# Replacements in an antibody Fv against Entomospira thioredoxin

Target thioredoxin: MVKHLTKETFQAAIDEDKLTMVDFWAEWCGPCRMLGPVLDDIAKTMSDKVSVCKVNTDLEQELAMRYNISSIPCVIYFRKGEALRASLGFKPKENFVKEIDELLGK

Starting Fv: VH: QVQLVQSGSELKKPGASVRISCKASGYTSTGYTLNWVRQAPGQGLEWMGWINGYTGRPTYAQAFTGRFVFSLDTSVNTAYLQINSLEAGDTAVYYCARHDFDTTEPFAYWGQGTLVTVSS VL: QSALTQPPSASGSPGQSVTISCTGTSSDVVLIDLVSWYQQHPGSAPKLIIYEASNRASGVPDRFSGSKSGNTASLTVSGLQAEDEADYYCSSLDLSIGQVFGGGTKLTVL

Here is the predicted structure of the unmutated complex.
Amino acid sequence: MVKHLTKETFQAAIDEDKLTMVDFWAEWCGPCRMLGPVLDDIAKTMSDKVSVCKVNTDLEQELAMRYNISSIPCVIYFRKGEALRASLGFKPKENFVKEIDELLGK
Amino acid sequence: QVQLVQSGSELKKPGASVRISCKASGYTSTGYTLNWVRQAPGQGLEWMGWINGYTGRPTYAQAFTGRFVFSLDTSVNTAYLQINSLEAGDTAVYYCARHDFDTTEPFAYWGQGTLVTVSS
Amino acid sequence: QSALTQPPSASGSPGQSVTISCTGTSSDVVLIDLVSWYQQHPGSAPKLIIYEASNRASGVPDRFSGSKSGNTASLTVSGLQAEDEADYYCSSLDLSIGQVFGGGTKLTVL
Repeated sequence: MVKHLTKETFQAAIDEDKLTMVDFWAEWCGPCRMLGPVLDDIAKTMSDKVSVCKVNTDLEQELAMRYNISSIPCVIYFRKGEALRASLGFKPKENFVKEIDELLGK
Repeated sequence: QVQLVQSGSELKKPGASVRISCKASGYTSTGYTLNWVRQAPGQGLEWMGWINGYTGRPTYAQAFTGRFVFSLDTSVNTAYLQINSLEAGDTAVYYCARHDFDTTEPFAYWGQGTLVTVSS
Repeated sequence: QSALTQPPSASGSPGQSVTISCTGTSSDVVLIDLVSWYQQHPGSAPKLIIYEASNRASGVPDRFSGSKSGNTASLTVSGLQAEDEADYYCSSLDLSIGQVFGGGTKLTVL
């Protein structure tokens, strides 16, 4: 299930040993809305490999500023608090599956 | 097609202010960010920050958090860069630029640049 | 902080290949994954040629290619032509600082 993070819950989510992907998005962003179903599918079908999270950049402006989110949608991959990779813009599921597998060492 | 057209060159004295415009055409009304980039004579490109085209909220690079102000006038599809208390070191070409959100191409569109010259 | 380092100059003869490097700090693997390359002719605005390290922007000839290895991205211009003489900048998103540009490389076609 996709988790919606706030400034209060963000650090705990990215500190996990499990790979966590965080989608930085906004309501006004058309490509962000197109990405939602793709991330829902990944959260459903790859829950053993990756935790899927979202941050609304309009509600969580401090988080967006912390990571200099100047282009959305922006998906950042984390593990143990460390940013490992970022993916910009709408992408189909296959792109994310490839990135997830690479980060897991496959 | 997306075009960014900037206002003409400016000659100013130290202590004055300047406002550079960047008029956009060819967009639909989706919220696009607009970036500002500075290039001093003979120097490289320096990112100044961006403004959220939907919310109007600016983000400034650390070096530009004081005298530089980004703003929008959505009624004329125009972004502005205002530089207050001009210094000789502000002499540069100032570009507006934006990403292509459909293709994810960063800084896919650039204005032609506005030369600001600050001299006594 | 996450600077991108480029050589100040590069050169090659017509028809040959030139490679320009863009190196971040050793901890900036994310920075290198997102590298874009811009071409700037004198008096003109920069033009995007490569993004996400290896993707060609729309309309860019396939003689321009990008790659990455470790904390270094590379731009290769093959089949050099006179119009390739320009300044080339790498850029990326540094998650802690914002957008960054390399110092630029002046490419001369001999």

The site comprised a target strand (Ala83 to Leu88), nearby Ile76, helical Gln61, and loops bearing Trp28, Asn68 to Ile72, and Gly89 to Lys91. The heavy chain initially met target Trp28, Gln61, Ile69 to Ser71 and Gly89, while the light chain covered the strand, Asn68, Ile76 and Lys91. Numbering is sequential along each chain. All structures and binding outcomes described here were computed, not measured.

## Heavy-chain phenylalanine 101 to glycine and light-chain leucine 34 to serine

The mutant with glycine 101 and serine 34 was predicted to bind more weakly than the starting design. Heavy-chain Phe101 had rested on target Ser71, and light-chain Leu34 on target Leu88; the mutant could not be placed reliably. Lost hydrophobic surface was a plausible cause, though neither replacement was tested alone.

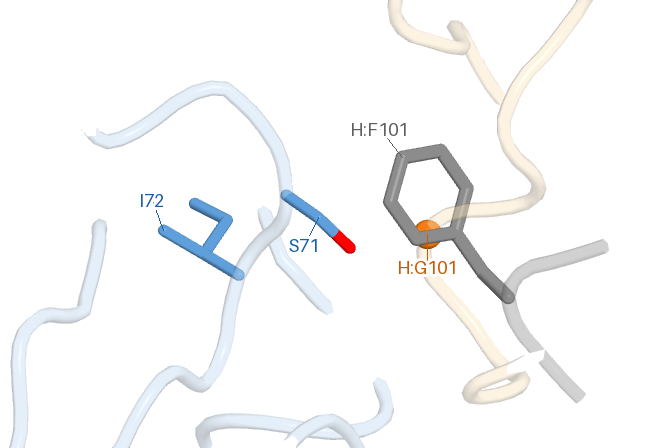
Heavy-chain phenylalanine 101 to glycine, overlaid on the earlier pose near target Ser71 and Ile72, with the old residue gray, the new orange and the target blue. In every panel, a dashed line is a polar contact in that particular model; the text follows the consensus of the predictions, so the two can differ.

## Light-chain leucine 95 to tryptophan

With tryptophan at light-chain position 95, predicted affinity fell sharply. Leu95 had lain against target Ile76 and made a backbone hydrogen bond to target Asn68. No dependable complex emerged, suggesting that the bulky indole did not fit there.

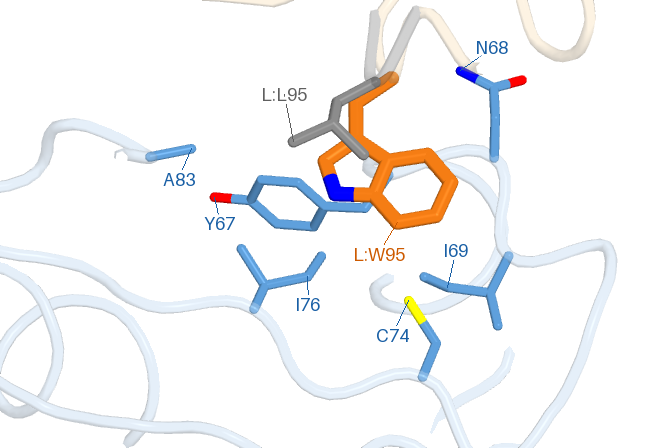
Light-chain leucine 95 to tryptophan, overlaid on the earlier pose near target Tyr67, Asn68 and Ile76.

## Light-chain leucine 95 to arginine

Modelling indicated that arginine at this position would probably compromise binding severely. The mutant's placement was uncertain, but a long, charged side chain was presumably a poor substitute for leucine beside nonpolar target Ile76.

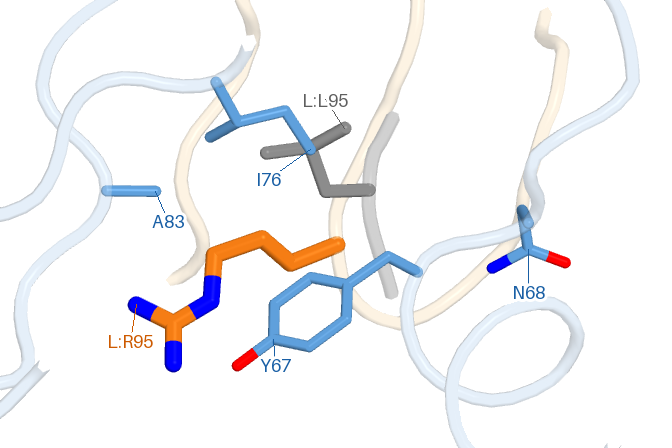
Light-chain leucine 95 to arginine, overlaid on the earlier pose near target Asn68, Ile76 and Ala83.

## Light-chain valine 29 to proline

The mutant with light-chain Pro29 was a stronger predicted binder and became the best design so far. Valine had made no lasting target contact, whereas proline grazed target Ala83 and Leu84. With so little contact added, the benefit may have come from proline restraining the loop.

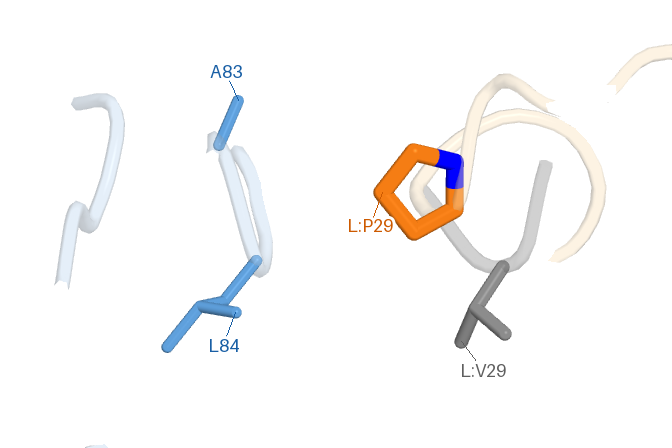
Light-chain valine 29 to proline, beside target Ala83 and Leu84.

## Heavy-chain tyrosine 54 to histidine and light-chain aspartate 33 to histidine

With both histidines, predicted affinity rose greatly, and the pair was carried forward. Heavy-chain His54 lay against target Trp28, as tyrosine had. Light-chain Asp33 had formed a salt bridge with target Arg85, which His33 only brushed, while light-chain Val30 gained contact with target Ala83. The salt bridge thus seemed dispensable, but the contacts did not explain so large a gain, and neither replacement could be credited alone.

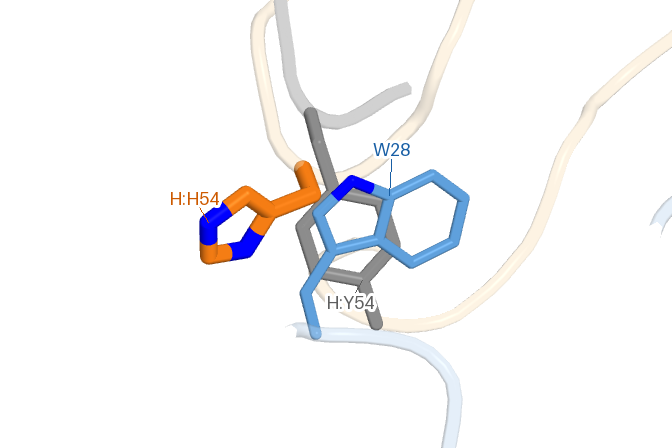
Heavy-chain tyrosine 54 to histidine, beside target Trp28.

## Light-chain proline 29 to valine

Restoring light-chain Val29 was expected to compromise binding, so proline stayed. The faint contacts of position 29 with target Ala83 and Leu84 disappeared, and light-chain Val30 lost its packing against target Ala83 and Arg85. Light-chain Leu31 and His33 gained, respectively, packing and a backbone hydrogen bond at target Ala86, apparently without compensating. This supported a role for proline in positioning the loop.

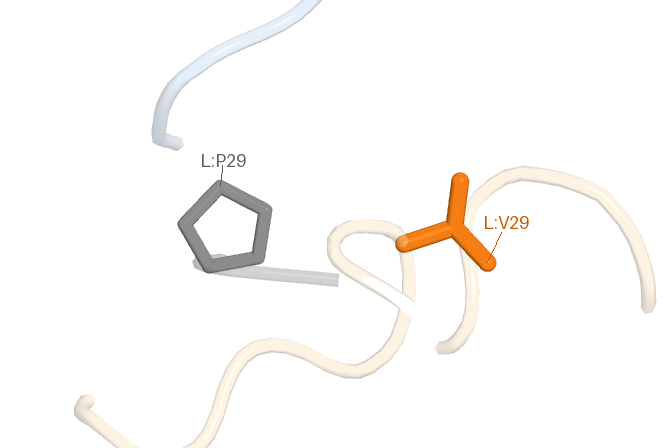
Light-chain proline 29 to valine, with the earlier binder overlaid on the new pose and no target residue close enough to draw.

## Light-chain leucine 93 to asparagine and leucine 95 to lysine

The mutant with light-chain Asn93 and Lys95 was a far weaker predicted binder than the best design so far. Leu93 had lightly touched target Asn68, Ser70 and Leu88, and Leu95 had engaged target Asn68 and Ile76. No reliable pose remained. Charge at position 95 may again have been harmful, although asparagine could have contributed.

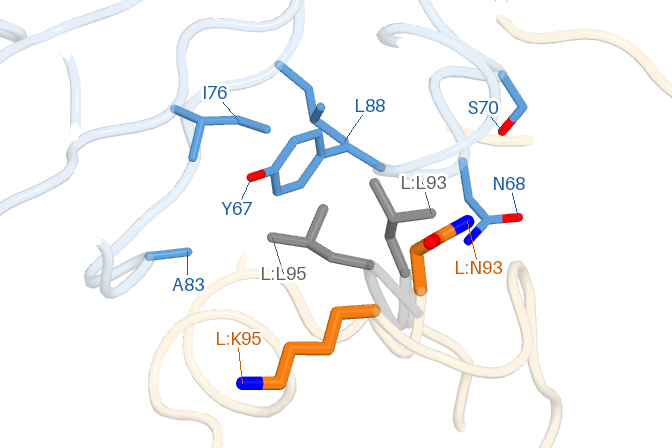
Light-chain leucine 93 to asparagine and leucine 95 to lysine, overlaid on the earlier pose near target Asn68, Ser70, Ile76 and Leu88.

## Heavy-chain histidine 54 to aspartate

With aspartate at heavy-chain position 54, computed affinity fell. Histidine had packed against target Trp28, which aspartate scarcely reached. The indole probably favored another ring, as histidine and tyrosine both offered, over a short carboxylate.

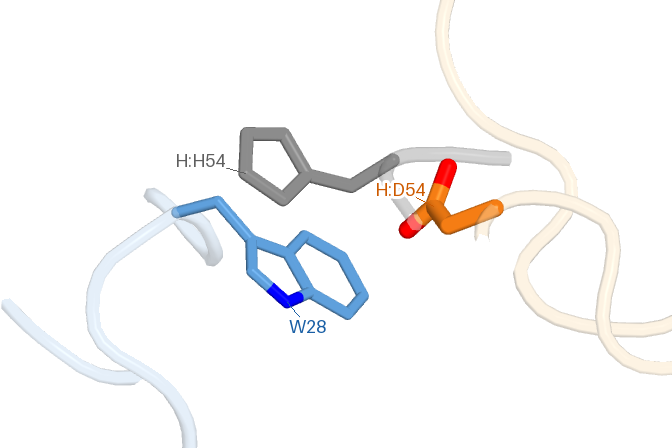
Heavy-chain histidine 54 to aspartate, beside target Trp28.

## Heavy-chain phenylalanine 101 to tyrosine and light-chain leucine 34 to phenylalanine

Introducing tyrosine 101 and phenylalanine 34 together was predicted to impair binding severely. Heavy-chain Phe101 had skimmed target Pro31, Ser71 and Ile72, while light-chain Leu34 had sat against target Ala86 and Leu88. The mutant had no well-defined placement; either larger side chain might have crowded the interface.

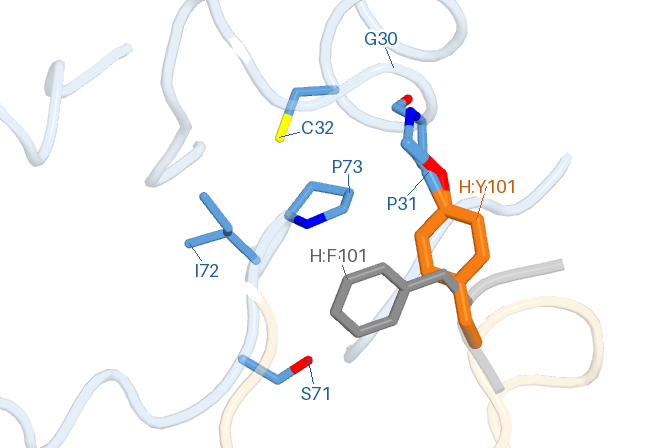
Heavy-chain phenylalanine 101 to tyrosine, near target Pro31, Cys32, Ser71 and Ile72.

## Light-chain glycine 98 to lysine

The mutant with light-chain Lys98 was modelled as a much weaker binder. Glycine had made only marginal contact with target Asn68, and the new contacts could not be assigned. A side chain here may have disturbed the loop that hydrogen-bonded to that residue.

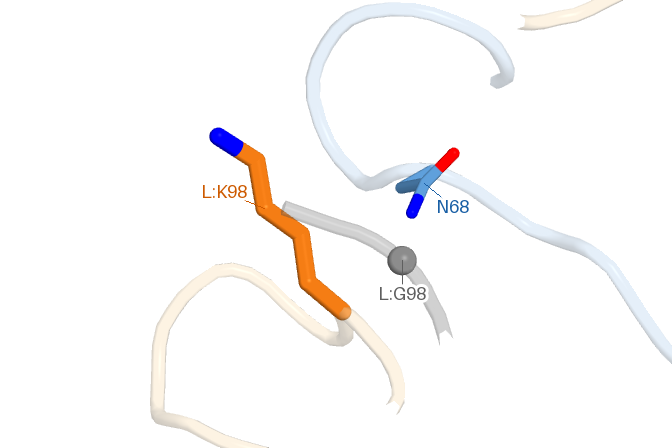
Light-chain glycine 98 to lysine, near target Asn68.

## Heavy-chain threonine 104 to arginine and light-chain isoleucine 97 to threonine

With arginine 104 and threonine 97, predicted affinity declined. Heavy-chain Thr104 had rested on target Gly89; arginine instead lay against target Lys91, bringing positive charges together. Light-chain position 97 grazed target Asn68 both before and after. Repulsion was a plausible explanation, but the replacements were not separated.

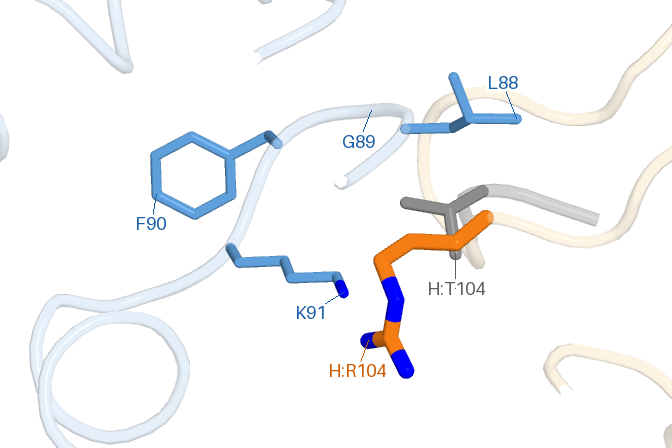
Heavy-chain threonine 104 to arginine, near target Leu88, Gly89, Phe90 and Lys91.

## Heavy-chain phenylalanine 101 to leucine

Leucine at heavy-chain position 101 was expected to leave binding about the same, and phenylalanine was retained. Leucine kept the slight contacts with target Pro31 and Ile72 but not Ser71. An aromatic ring seemed unnecessary at this loose contact.

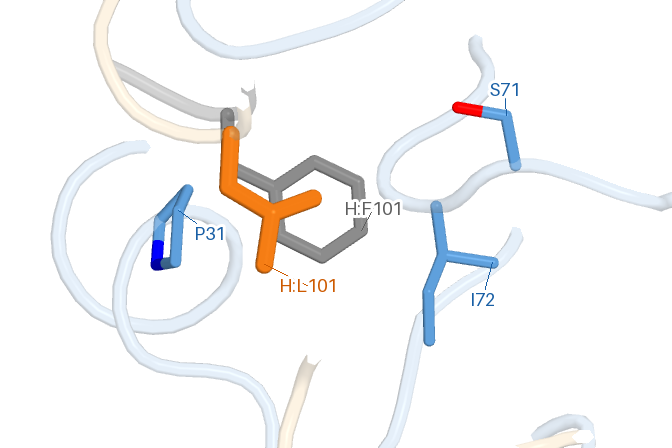
Heavy-chain phenylalanine 101 to leucine, near target Pro31, Ser71 and Ile72.

## Heavy-chain glycine 31 to aspartate

The mutant with heavy-chain Asp31 was predicted to bind more strongly and became the best design so far. Glycine had just reached target Trp28, whereas aspartate made no consistent target contact, so the contacts did not explain the gain.

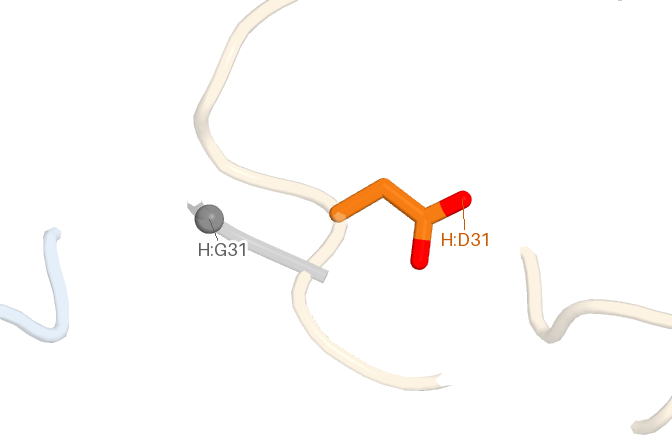
Heavy-chain glycine 31 to aspartate, with the earlier binder overlaid on the new pose and no target residue close enough to draw.

## Light-chain glycine 98 to alanine

With alanine at light-chain position 98, computed affinity dropped steeply. Glycine had bordered target Asn68, and the mutant gave no trustworthy complex. Since a methyl group proved costly, as lysine had, the loop probably depended on glycine's small size or backbone freedom.

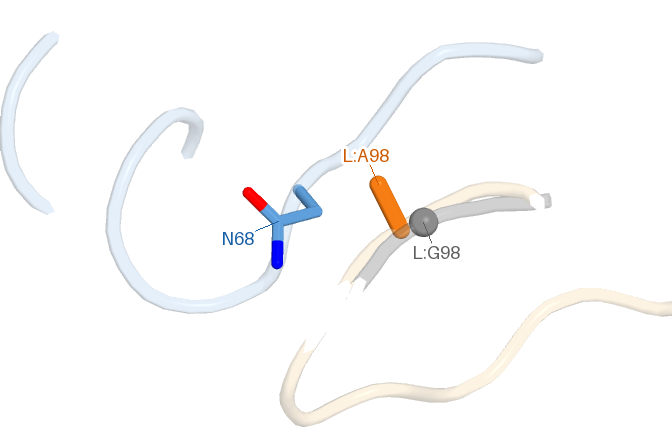
Light-chain glycine 98 to alanine, near target Asn68.

## Light-chain leucine 34 to arginine

Modelling indicated that arginine at light-chain position 34 would probably weaken binding greatly. Leucine had covered target Ala86 and Leu88, and the mutant could not be positioned with confidence. This nonpolar patch seemed to suit a medium-sized aliphatic residue, consistent with the earlier double mutants containing serine or phenylalanine here.

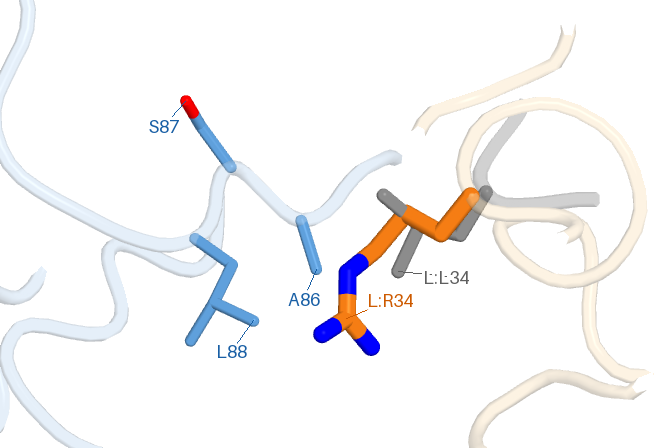
Light-chain leucine 34 to arginine, near target Ala86, Ser87 and Leu88.

## The final design and the target's preferences

The best design overall was: VH: QVQLVQSGSELKKPGASVRISCKASGYTSTDYTLNWVRQAPGQGLEWMGWINGHTGRPTYAQAFTGRFVFSLDTSVNTAYLQINSLEAGDTAVYYCARHDFDTTEPFAYWGQGTLVTVSS VL: QSALTQPPSASGSPGQSVTISCTGTSSDPVLIHLVSWYQQHPGSAPKLIIYEASNRASGVPDRFSGSKSGNTASLTVSGLQAEDEADYYCSSLDLSIGQVFGGGTKLTVL

It combined heavy-chain glycine 31 to aspartate and tyrosine 54 to histidine with light-chain valine 29 to proline and aspartate 33 to histidine. It was predicted to bind far better than the starting design, with a confidently modelled interface.

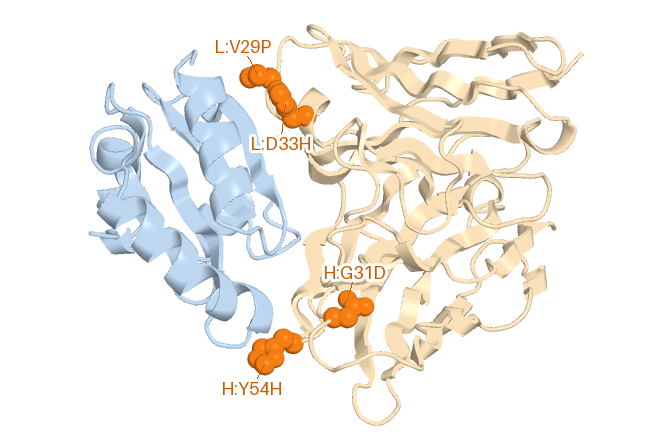
The final complex, with the target pale blue, the binder pale orange and side chains differing from the start as orange spheres.

In the light chain, the predictions favored leucines at positions 34 and 95, facing target Ala86 and Leu88, and target Ile76, respectively. They also favored Gly98 in the loop whose Leu95 and Ser96 made backbone hydrogen bonds to target Asn68, and Pro29 in the loop whose Val30 and His33 lay along target Ala83 to Arg85. In the heavy chain, they favored a ring at position 54 against target Trp28 and, for unclear reasons, Asp31; position 101 accepted phenylalanine or leucine. Heavy-chain Arg57 hydrogen-bonded to target Gln61, and light-chain Glu52 formed a salt bridge with target Lys91, but neither was varied.

The predictions disfavored positive charge at light-chain positions 34 and 95, a bulky ring at 95, either side chain tried at 98, aspartate at heavy-chain position 54 and, less certainly, positive charge beside target Lys91.